Mutating a nanobody against a surface-adhesin protein E-like domain

The surface this nanobody covers is a stretch of beta strands, bordered by loops and a short piece of helix. It belongs to the target, a surface-adhesin protein E-like domain-containing protein from Pseudomonadota.

Target sequence: MRKILLLALLVSLLTPAQAEWIRMDGGAKQGGAHYFDPESMQKDGHFRRIWVLSSYDQKQSGGYQSVKSLYELDCKEGKARSYTMLLYSDPKAETSVIGAQHDPSTDWFSYPTNSPLSHIAKTVCEK

Starting nanobody: QVQLVESGGGLVQPGRSLRLSCAASGYSLRSLVVAWYRQAPGKQRELVASIFRNGRLDYADSVKGRFTISRDNGKNTVYLQMNSLKPEDTAVYYCNVMDLDYWGQGTQVTVSS

Backbone model:
């Protein structure tokens, strides 16, 4: 049931092949890069949900080479969480999902200034 | 000020054990995806072990059954227990927090007779 639901969500989110991933700058480049898609942003009161793509130069253990994480940002409290992660065998998340995690009980966490999430927040938490 | 500090590396004989620590200050590691990477001279950095938000653990095939990643939220620390060390485990080991793209400075592990 959860995998079928996640696959249905994935199909709808894969439709924007023209989605423009914006590379996040804010840390070391150590074997990968992180991107977000501002066109995927969903607003719900003080919350924003946005997909982040983590792309790796080499396949990781477990066979994946990229991860899409759905981040939820609380623009009022300055916190974030991610309760959905989708694993892909290619570096651009353009193939089938090979693994998934979904846990809506994931705790919120604060993120430091000049972190990738702080840069996303500046983009999506506008007034 | 945000820091991520690895410790516990050293010189050990083959077959011995080491426990690496990755401690964060200035933010909580709780519910973050944390990984250990290693880099041997002249090689690309490779993923060794990961601990995901829901407690899923992933290991490189070369370390399965010998290494264990764990998290202690009370100490805001992630560990890598490395048992049955081999010379091919010699590398600088780095801790990484995926959500923040933070890396520690690395800790050297040398396994030689």
């Amino acid at each position: 049931m959860r995998k079928i639901l996640l696959l249905a969500l994935l199909v709808s989110l894969l439709t924007p092949a023209q989605a423009e991933w914006i590379r996040m700058d804010g840390g070391a480049k150590q074997g990968g890069a992180h991107y977000f898609d501002p066109e995927s942003m969903q607003k719900d009161g003080h919350f924003r949900r946005i997909w982040v793509l983590s792309s790796y130069d080499q396949k990781q253990s477990g066979g994946y080479q990229s991860v899409k994480s759905l981040y939820e940002l609380d623009c009022k409290e300055g916190k974030a969480r991610s309760y959905t992660m989708l694993l892909y065998s290619d570096p651009k998340a353009e193939t089938s999902v090979i693994g998934a995690q979904h846990d809506p009980s994931t705790d919120w966490f604060s993120y430091p200034t000049n972190s990738p999430l702080s840069h996303i927040a500046k983009t999506v938490c506008e007034k | 000020q945000v820091q991520l500090v690895e410790s516990g590396g050293g010189l050990v004989q083959p077959g011995r054990s080491l426990r690496l620590s990755c401690a964060a200050s200035g933010y909580s590691l709780r519910s973050l995806v944390v990984a250990w990477y290693r880099q041997a001279p002249g090689k690309q950095r490779e993923l060794v072990a990961s601990i995901f938000r829901n407690g899923r653990l992933d290991y490189a095939d070369s370390v399965k059954g010998r290494f264990t990643i764990s998290r202690d939220n009370g100490k805001n620390t992630v560990y890598l227990q490395m048992n049955s060390l081999k010379p091919e485990d010699t590398a600088v080991y780095y801790c990484n927090v995926m959500d923040l793209d933070y890396w520690g400075q690395g800790t050297q592990v040398t396994v030689s007779s």

Every structure here, and every verdict on whether binding rises, falls or holds, comes from computation rather than measurement. Residues are numbered sequentially along each chain, without an antibody numbering scheme. Each step makes a mutation in the working design, the best nanobody so far, and only improvements are carried forward.

Q: Y59W replaces a CDR2 tyrosine that grazes target S61. Is predicted binding tightened or loosened?

A: Seemingly neither, so Y59 stays. The backbones of binder W59 and A60 hydrogen-bond to target S61, while binder Y37 loses its bond to target Q60. Gains and losses may cancel.

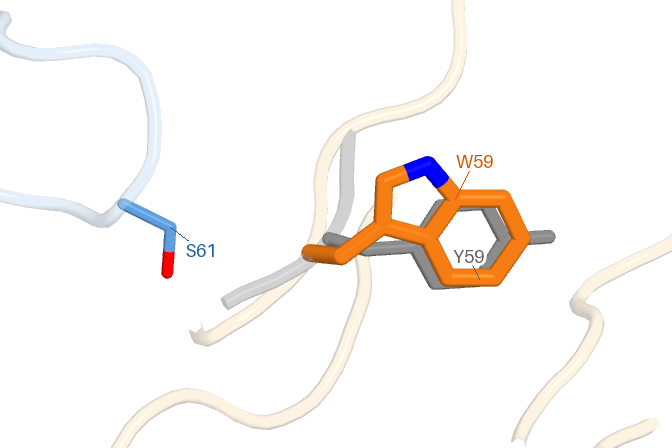
Y59W beside target S61, with the old side chain gray, the new one orange and the target blue. These views use one predicted model apiece and draw its polar contacts as dashes; the discussion ignores those that don't recur across predictions.

Q: Y102F removes the hydroxyl from a CDR3 tyrosine resting on target P112. Which word fits its predicted binding, stronger or weaker?

A: Neither; about equal. The ring still meets P112 and adds target S115, suggesting that the hydroxyl contributes little.

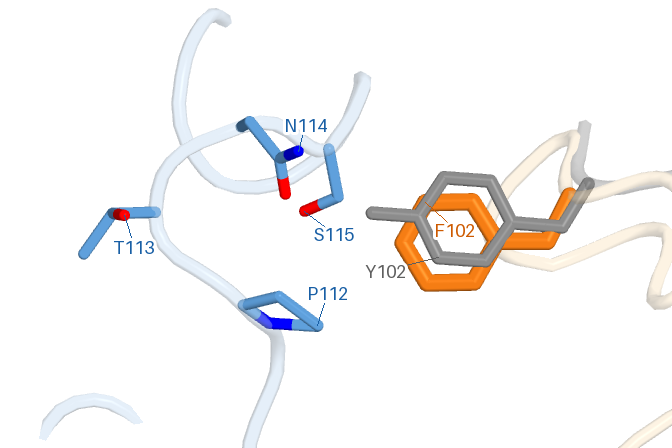
Y102F with target P112, T113, N114 and S115.

Q: S31E changes a CDR1 serine that skims target T106 and D107. Which bin does it go in: stronger binder, weaker binder or no change?

A: Weaker binder, as predicted, with no reliable placement on the target. A longer, negative side chain may be repelled by target D107.

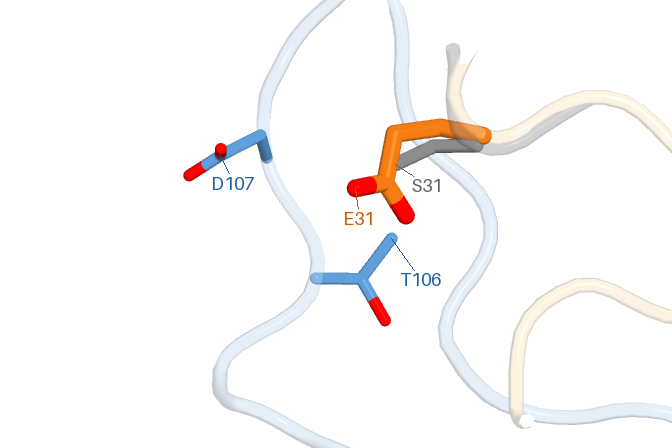
S31E near target T106 and D107.

Q: L32H swaps out a CDR1 leucine lying against target F109. Does it damage binding?

A: It does; predicted binding suffers badly, and the complex cannot be modelled with confidence. Flat, polar histidine probably cannot reproduce leucine's fit against the ring.

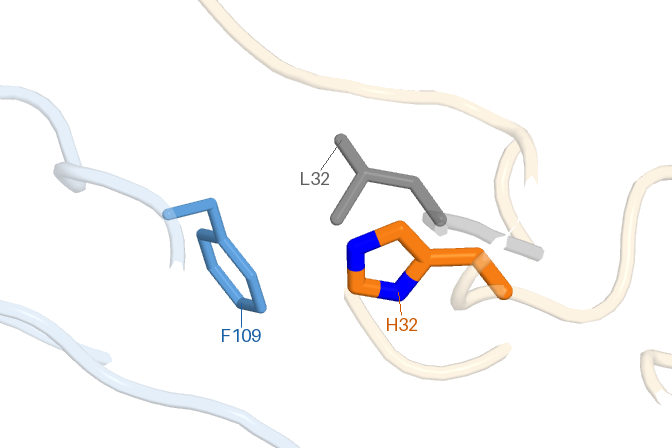
L32H beside target F109.

Q: F52W enlarges a CDR2 ring that touches target Y64, M85 and Q101. What does it do to affinity?

A: It is predicted to leave it about the same, so F52 stays. Tryptophan keeps those partners and reaches target L87. The patch seems to accept a larger ring without rewarding it.

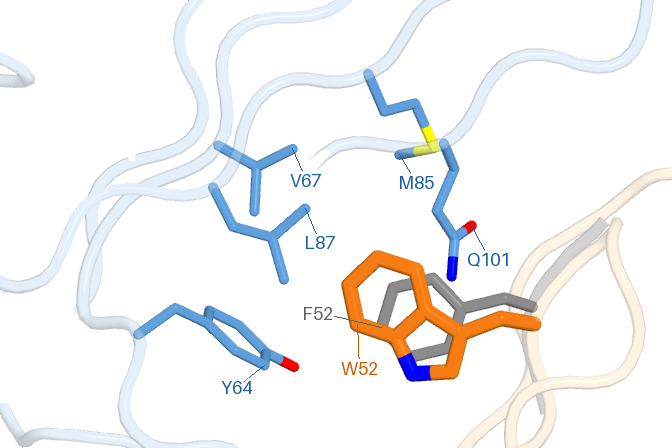
F52W among target Y64, V67, M85, L87 and Q101.

Q: L57I alters a CDR2 leucine with no lasting hold on the target. Is predicted binding tightened or loosened?

A: Tightened, by the look of it, and L57I enters the working design. Isoleucine has no steady partner either, although binder L47 now meets target S61. The contacts do not really explain the gain, which may be indirect.

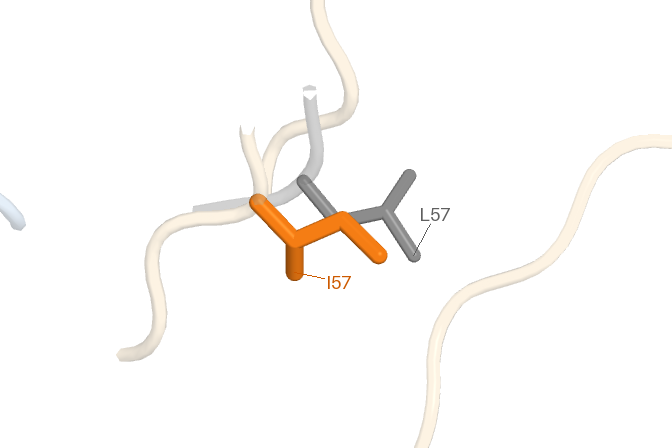
L57I, with no target residue near enough to draw.

Q: S28N changes a CDR1 serine that has no consistent target partner. Is its predicted binding stronger or weaker?

A: Stronger, and S28N joins L57I. Asparagine only brushes target D107, but hydrogen bonds appear from binder Y37 to target Q30 and from binder R53 to target S82 and Q101. The benefit may come from a small shift in how the nanobody sits.

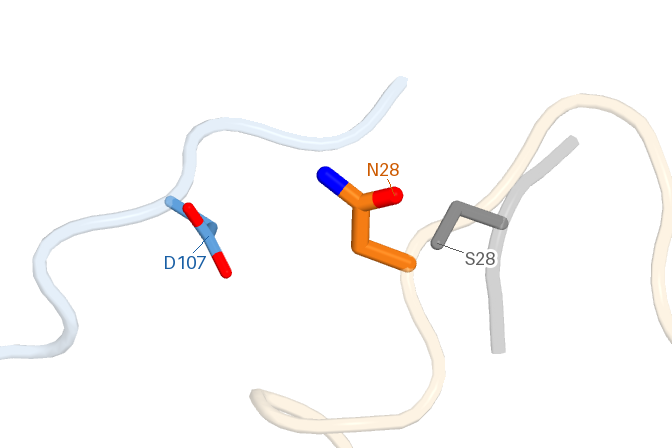
S28N near target D107.

Q: L100F replaces a CDR3 leucine nestled against target F109, Y111 and P112. Stronger binder, weaker binder or no change?

A: Weaker binder, by prediction. Phenylalanine keeps those contacts and adds target L117, but binder Y37 parts from target Q30 and binder S31 from target D107. The extra bulk may nudge other regions out of place.

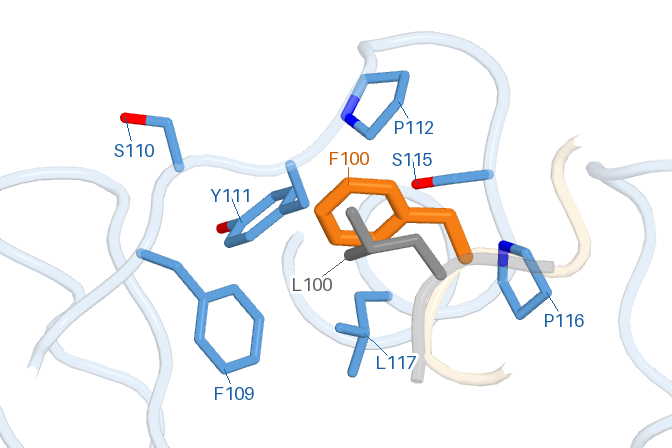
L100F with target residues including F109, Y111, P112 and L117.

Q: D99G strips away a CDR3 side chain that leans on target Y71 and hydrogen-bonds to it. Does this damage binding?

A: It does; computed binding suffers. Glycine makes only glancing contact with Y71 and nearby target residues. Losing the bond and leaving a gap probably both cost something, and glycine may also loosen the loop.

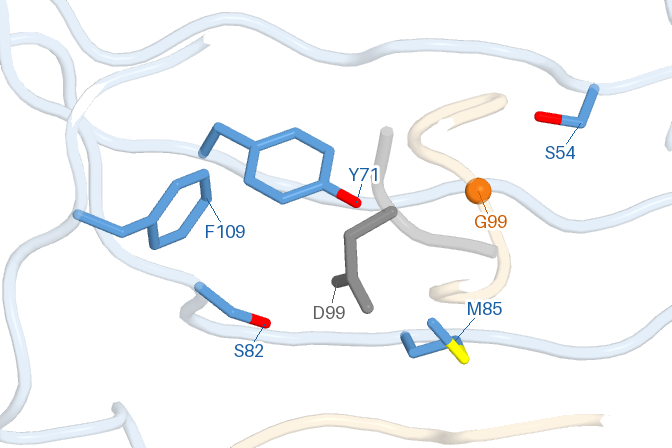
D99G with target S54, Y71, S82, M85 and F109.

Q: L32W puts tryptophan in place of the CDR1 leucine on target F109. What happens to affinity?

A: It is predicted to fall sharply. Tryptophan keeps F109 and reaches target S82, while binder R53 loses a hydrogen bond to the backbone of target D103. The large ring likely crowds a space suited to leucine.

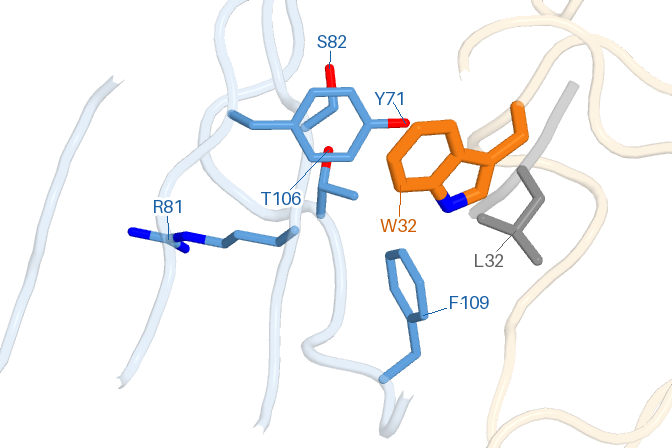
L32W with target Y71, R81, S82, T106 and F109.

Q: L32I exchanges that same leucine, against target F109, for its isomer. Is predicted binding tightened or loosened?

A: Loosened, by the look of it, though less than with histidine or tryptophan. Isoleucine still touches F109, but binder Y37 and L47 lose target Q30 and S61, respectively. Since size and greasiness hardly change, shape appears to matter here.

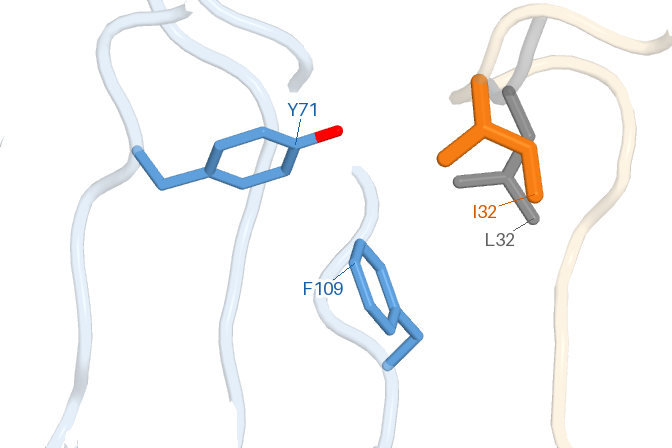
L32I beside target Y71 and F109.

Q: D101F replaces a CDR3 aspartate that hydrogen-bonds to target H34 and sits against both H34 and P116. Pick the word for its predicted binding: stronger or weaker?

A: Stronger, and D101F joins L57I and S28N. The ring keeps touching target H34 and P116 and adds M24, Y71 and L117. Filling this largely hydrophobic pocket, and no longer holding a charge in it, plausibly outweighs the hydrogen bonds lost here and in the nanobody's framework.

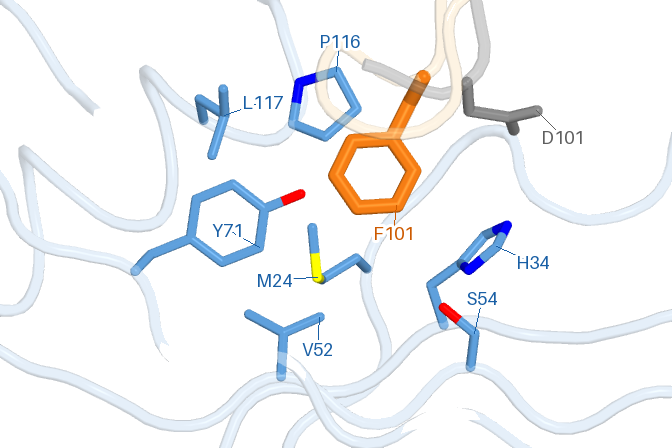
D101F with target residues including M24, H34, Y71, P116 and L117.

Q: R53L changes a CDR2 arginine that hydrogen-bonds to the side chain of target S82 and the backbones of S82 and Y83. It also lies along target Y83 and Q101, bonding to the latter through its own backbone. Stronger binder, weaker binder or no change?

A: A far weaker binder in the prediction, with no trustworthy bound arrangement. Leucine's side chain cannot donate hydrogen bonds, so the network is presumably lost.

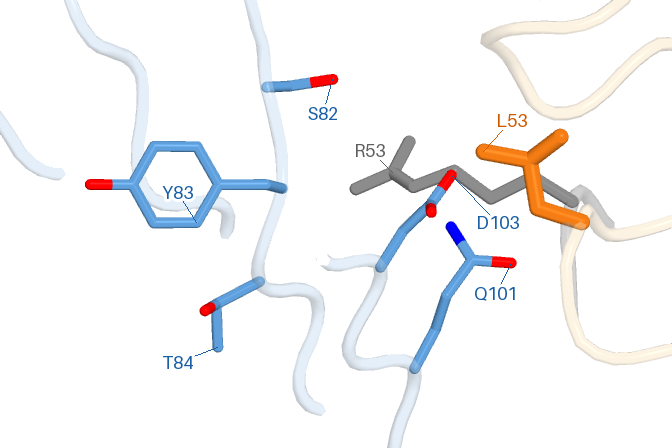
R53L, laid onto the earlier design's pose, with target S82, Y83, T84, Q101 and D103.

Q: R53N puts asparagine in place of the same arginine, the partner of target S82, Y83 and Q101. Does it damage binding?

A: It does; predicted binding suffers severely, and again no convincing placement emerges. Polarity alone seems insufficient. Both replacements lack arginine's reach and positive charge, and either feature could matter.

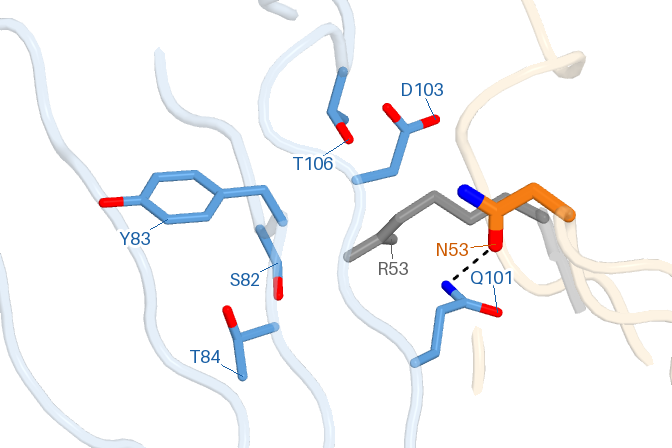
R53N with target S82, Y83, T84, Q101, D103 and T106.

Q: N54S shortens a CDR2 asparagine that hydrogen-bonds to the backbone of target A100, touches target Q101 and bonds to it through its own backbone. What does this do to affinity?

A: It leaves predicted affinity about where it is, so N54 stays. Serine loses the A100 bond but keeps both interactions with Q101, which suggests that the lost bond is dispensable.

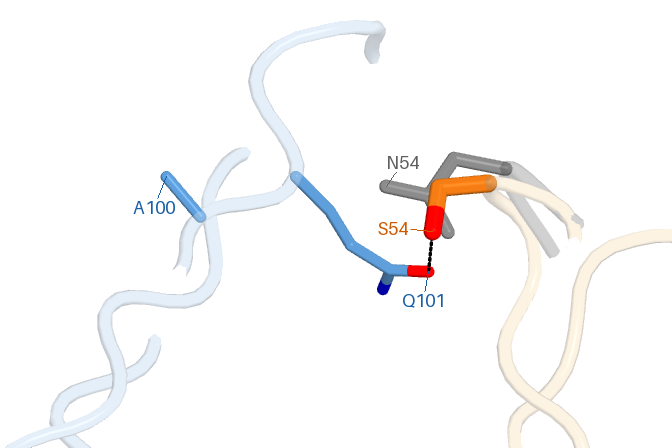
N54S beside target A100 and Q101.

Q: D58T replaces a CDR2 aspartate resting on target S61 and G62. Is predicted binding tightened or loosened?

A: Greatly loosened, it appears. Threonine touches the same residues, so the local contacts do not explain the drop. Binder R53 and N54 lose hydrogen bonds to target Y83 and Q101, respectively, hinting that CDR2 shifts.

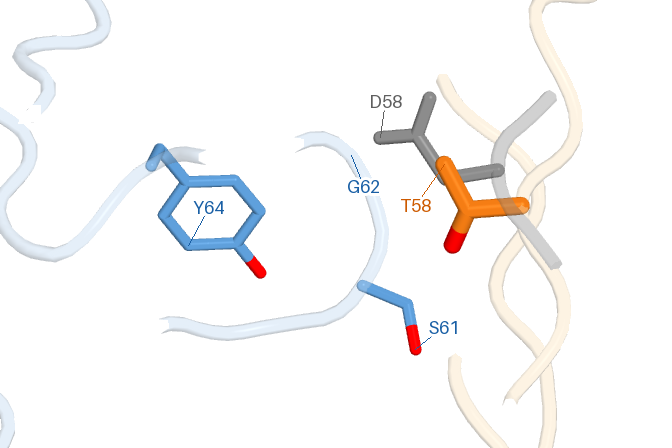
D58T with target S61, G62 and Y64.

The best design overall is S28N+L57I+D101F. It is predicted to bind far better than the starting nanobody, although confidence in its modelled interface is only moderate.

Final nanobody: QVQLVESGGGLVQPGRSLRLSCAASGYNLRSLVVAWYRQAPGKQRELVASIFRNGRIDYADSVKGRFTISRDNGKNTVYLQMNSLKPEDTAVYYCNVMDLFYWGQGTQVTVSS

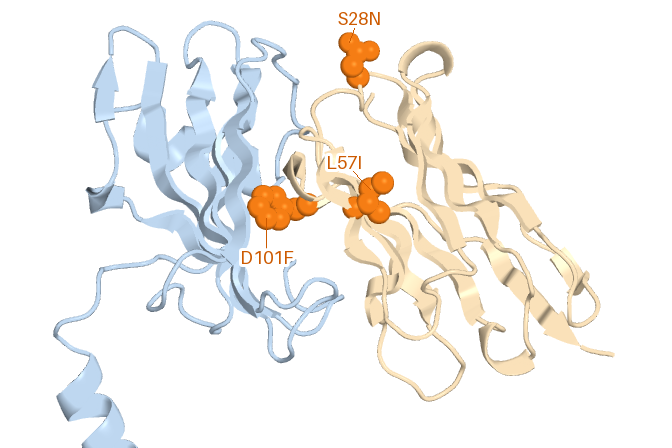
The final complex, with the target pale blue, the binder pale orange and the side chains of S28N+L57I+D101F as orange spheres.

The predictions favor a binder that pairs fitted hydrophobic contacts with polar anchors on the target's strands. In CDR3, that means phenylalanine at 101 for the pocket of target M24, H34, Y71, P116 and L117, leucine at 100 against target F109 and Y111, and aspartate at 99 beside target Y71 and S82. In CDR1, they favor leucine at 32 against target F109. In CDR2, they favor arginine at 53 reaching target S82 and Y83, and aspartate at 58 beside target S61 and G62. Binder N28 and I57 are also preferred, probably for indirect reasons.

Binder positions 52, 59 and 102 tolerate the aromatic swaps tried, and 54 accepts serine. The predictions argue against glutamate at 31 near target D107, reshaping the leucine at 32, shorter neutral residues at 53, threonine at 58, glycine at 99 and a bulky ring at 100. On this surface, a side chain that touches more of the target seems to help only when it also suits the space.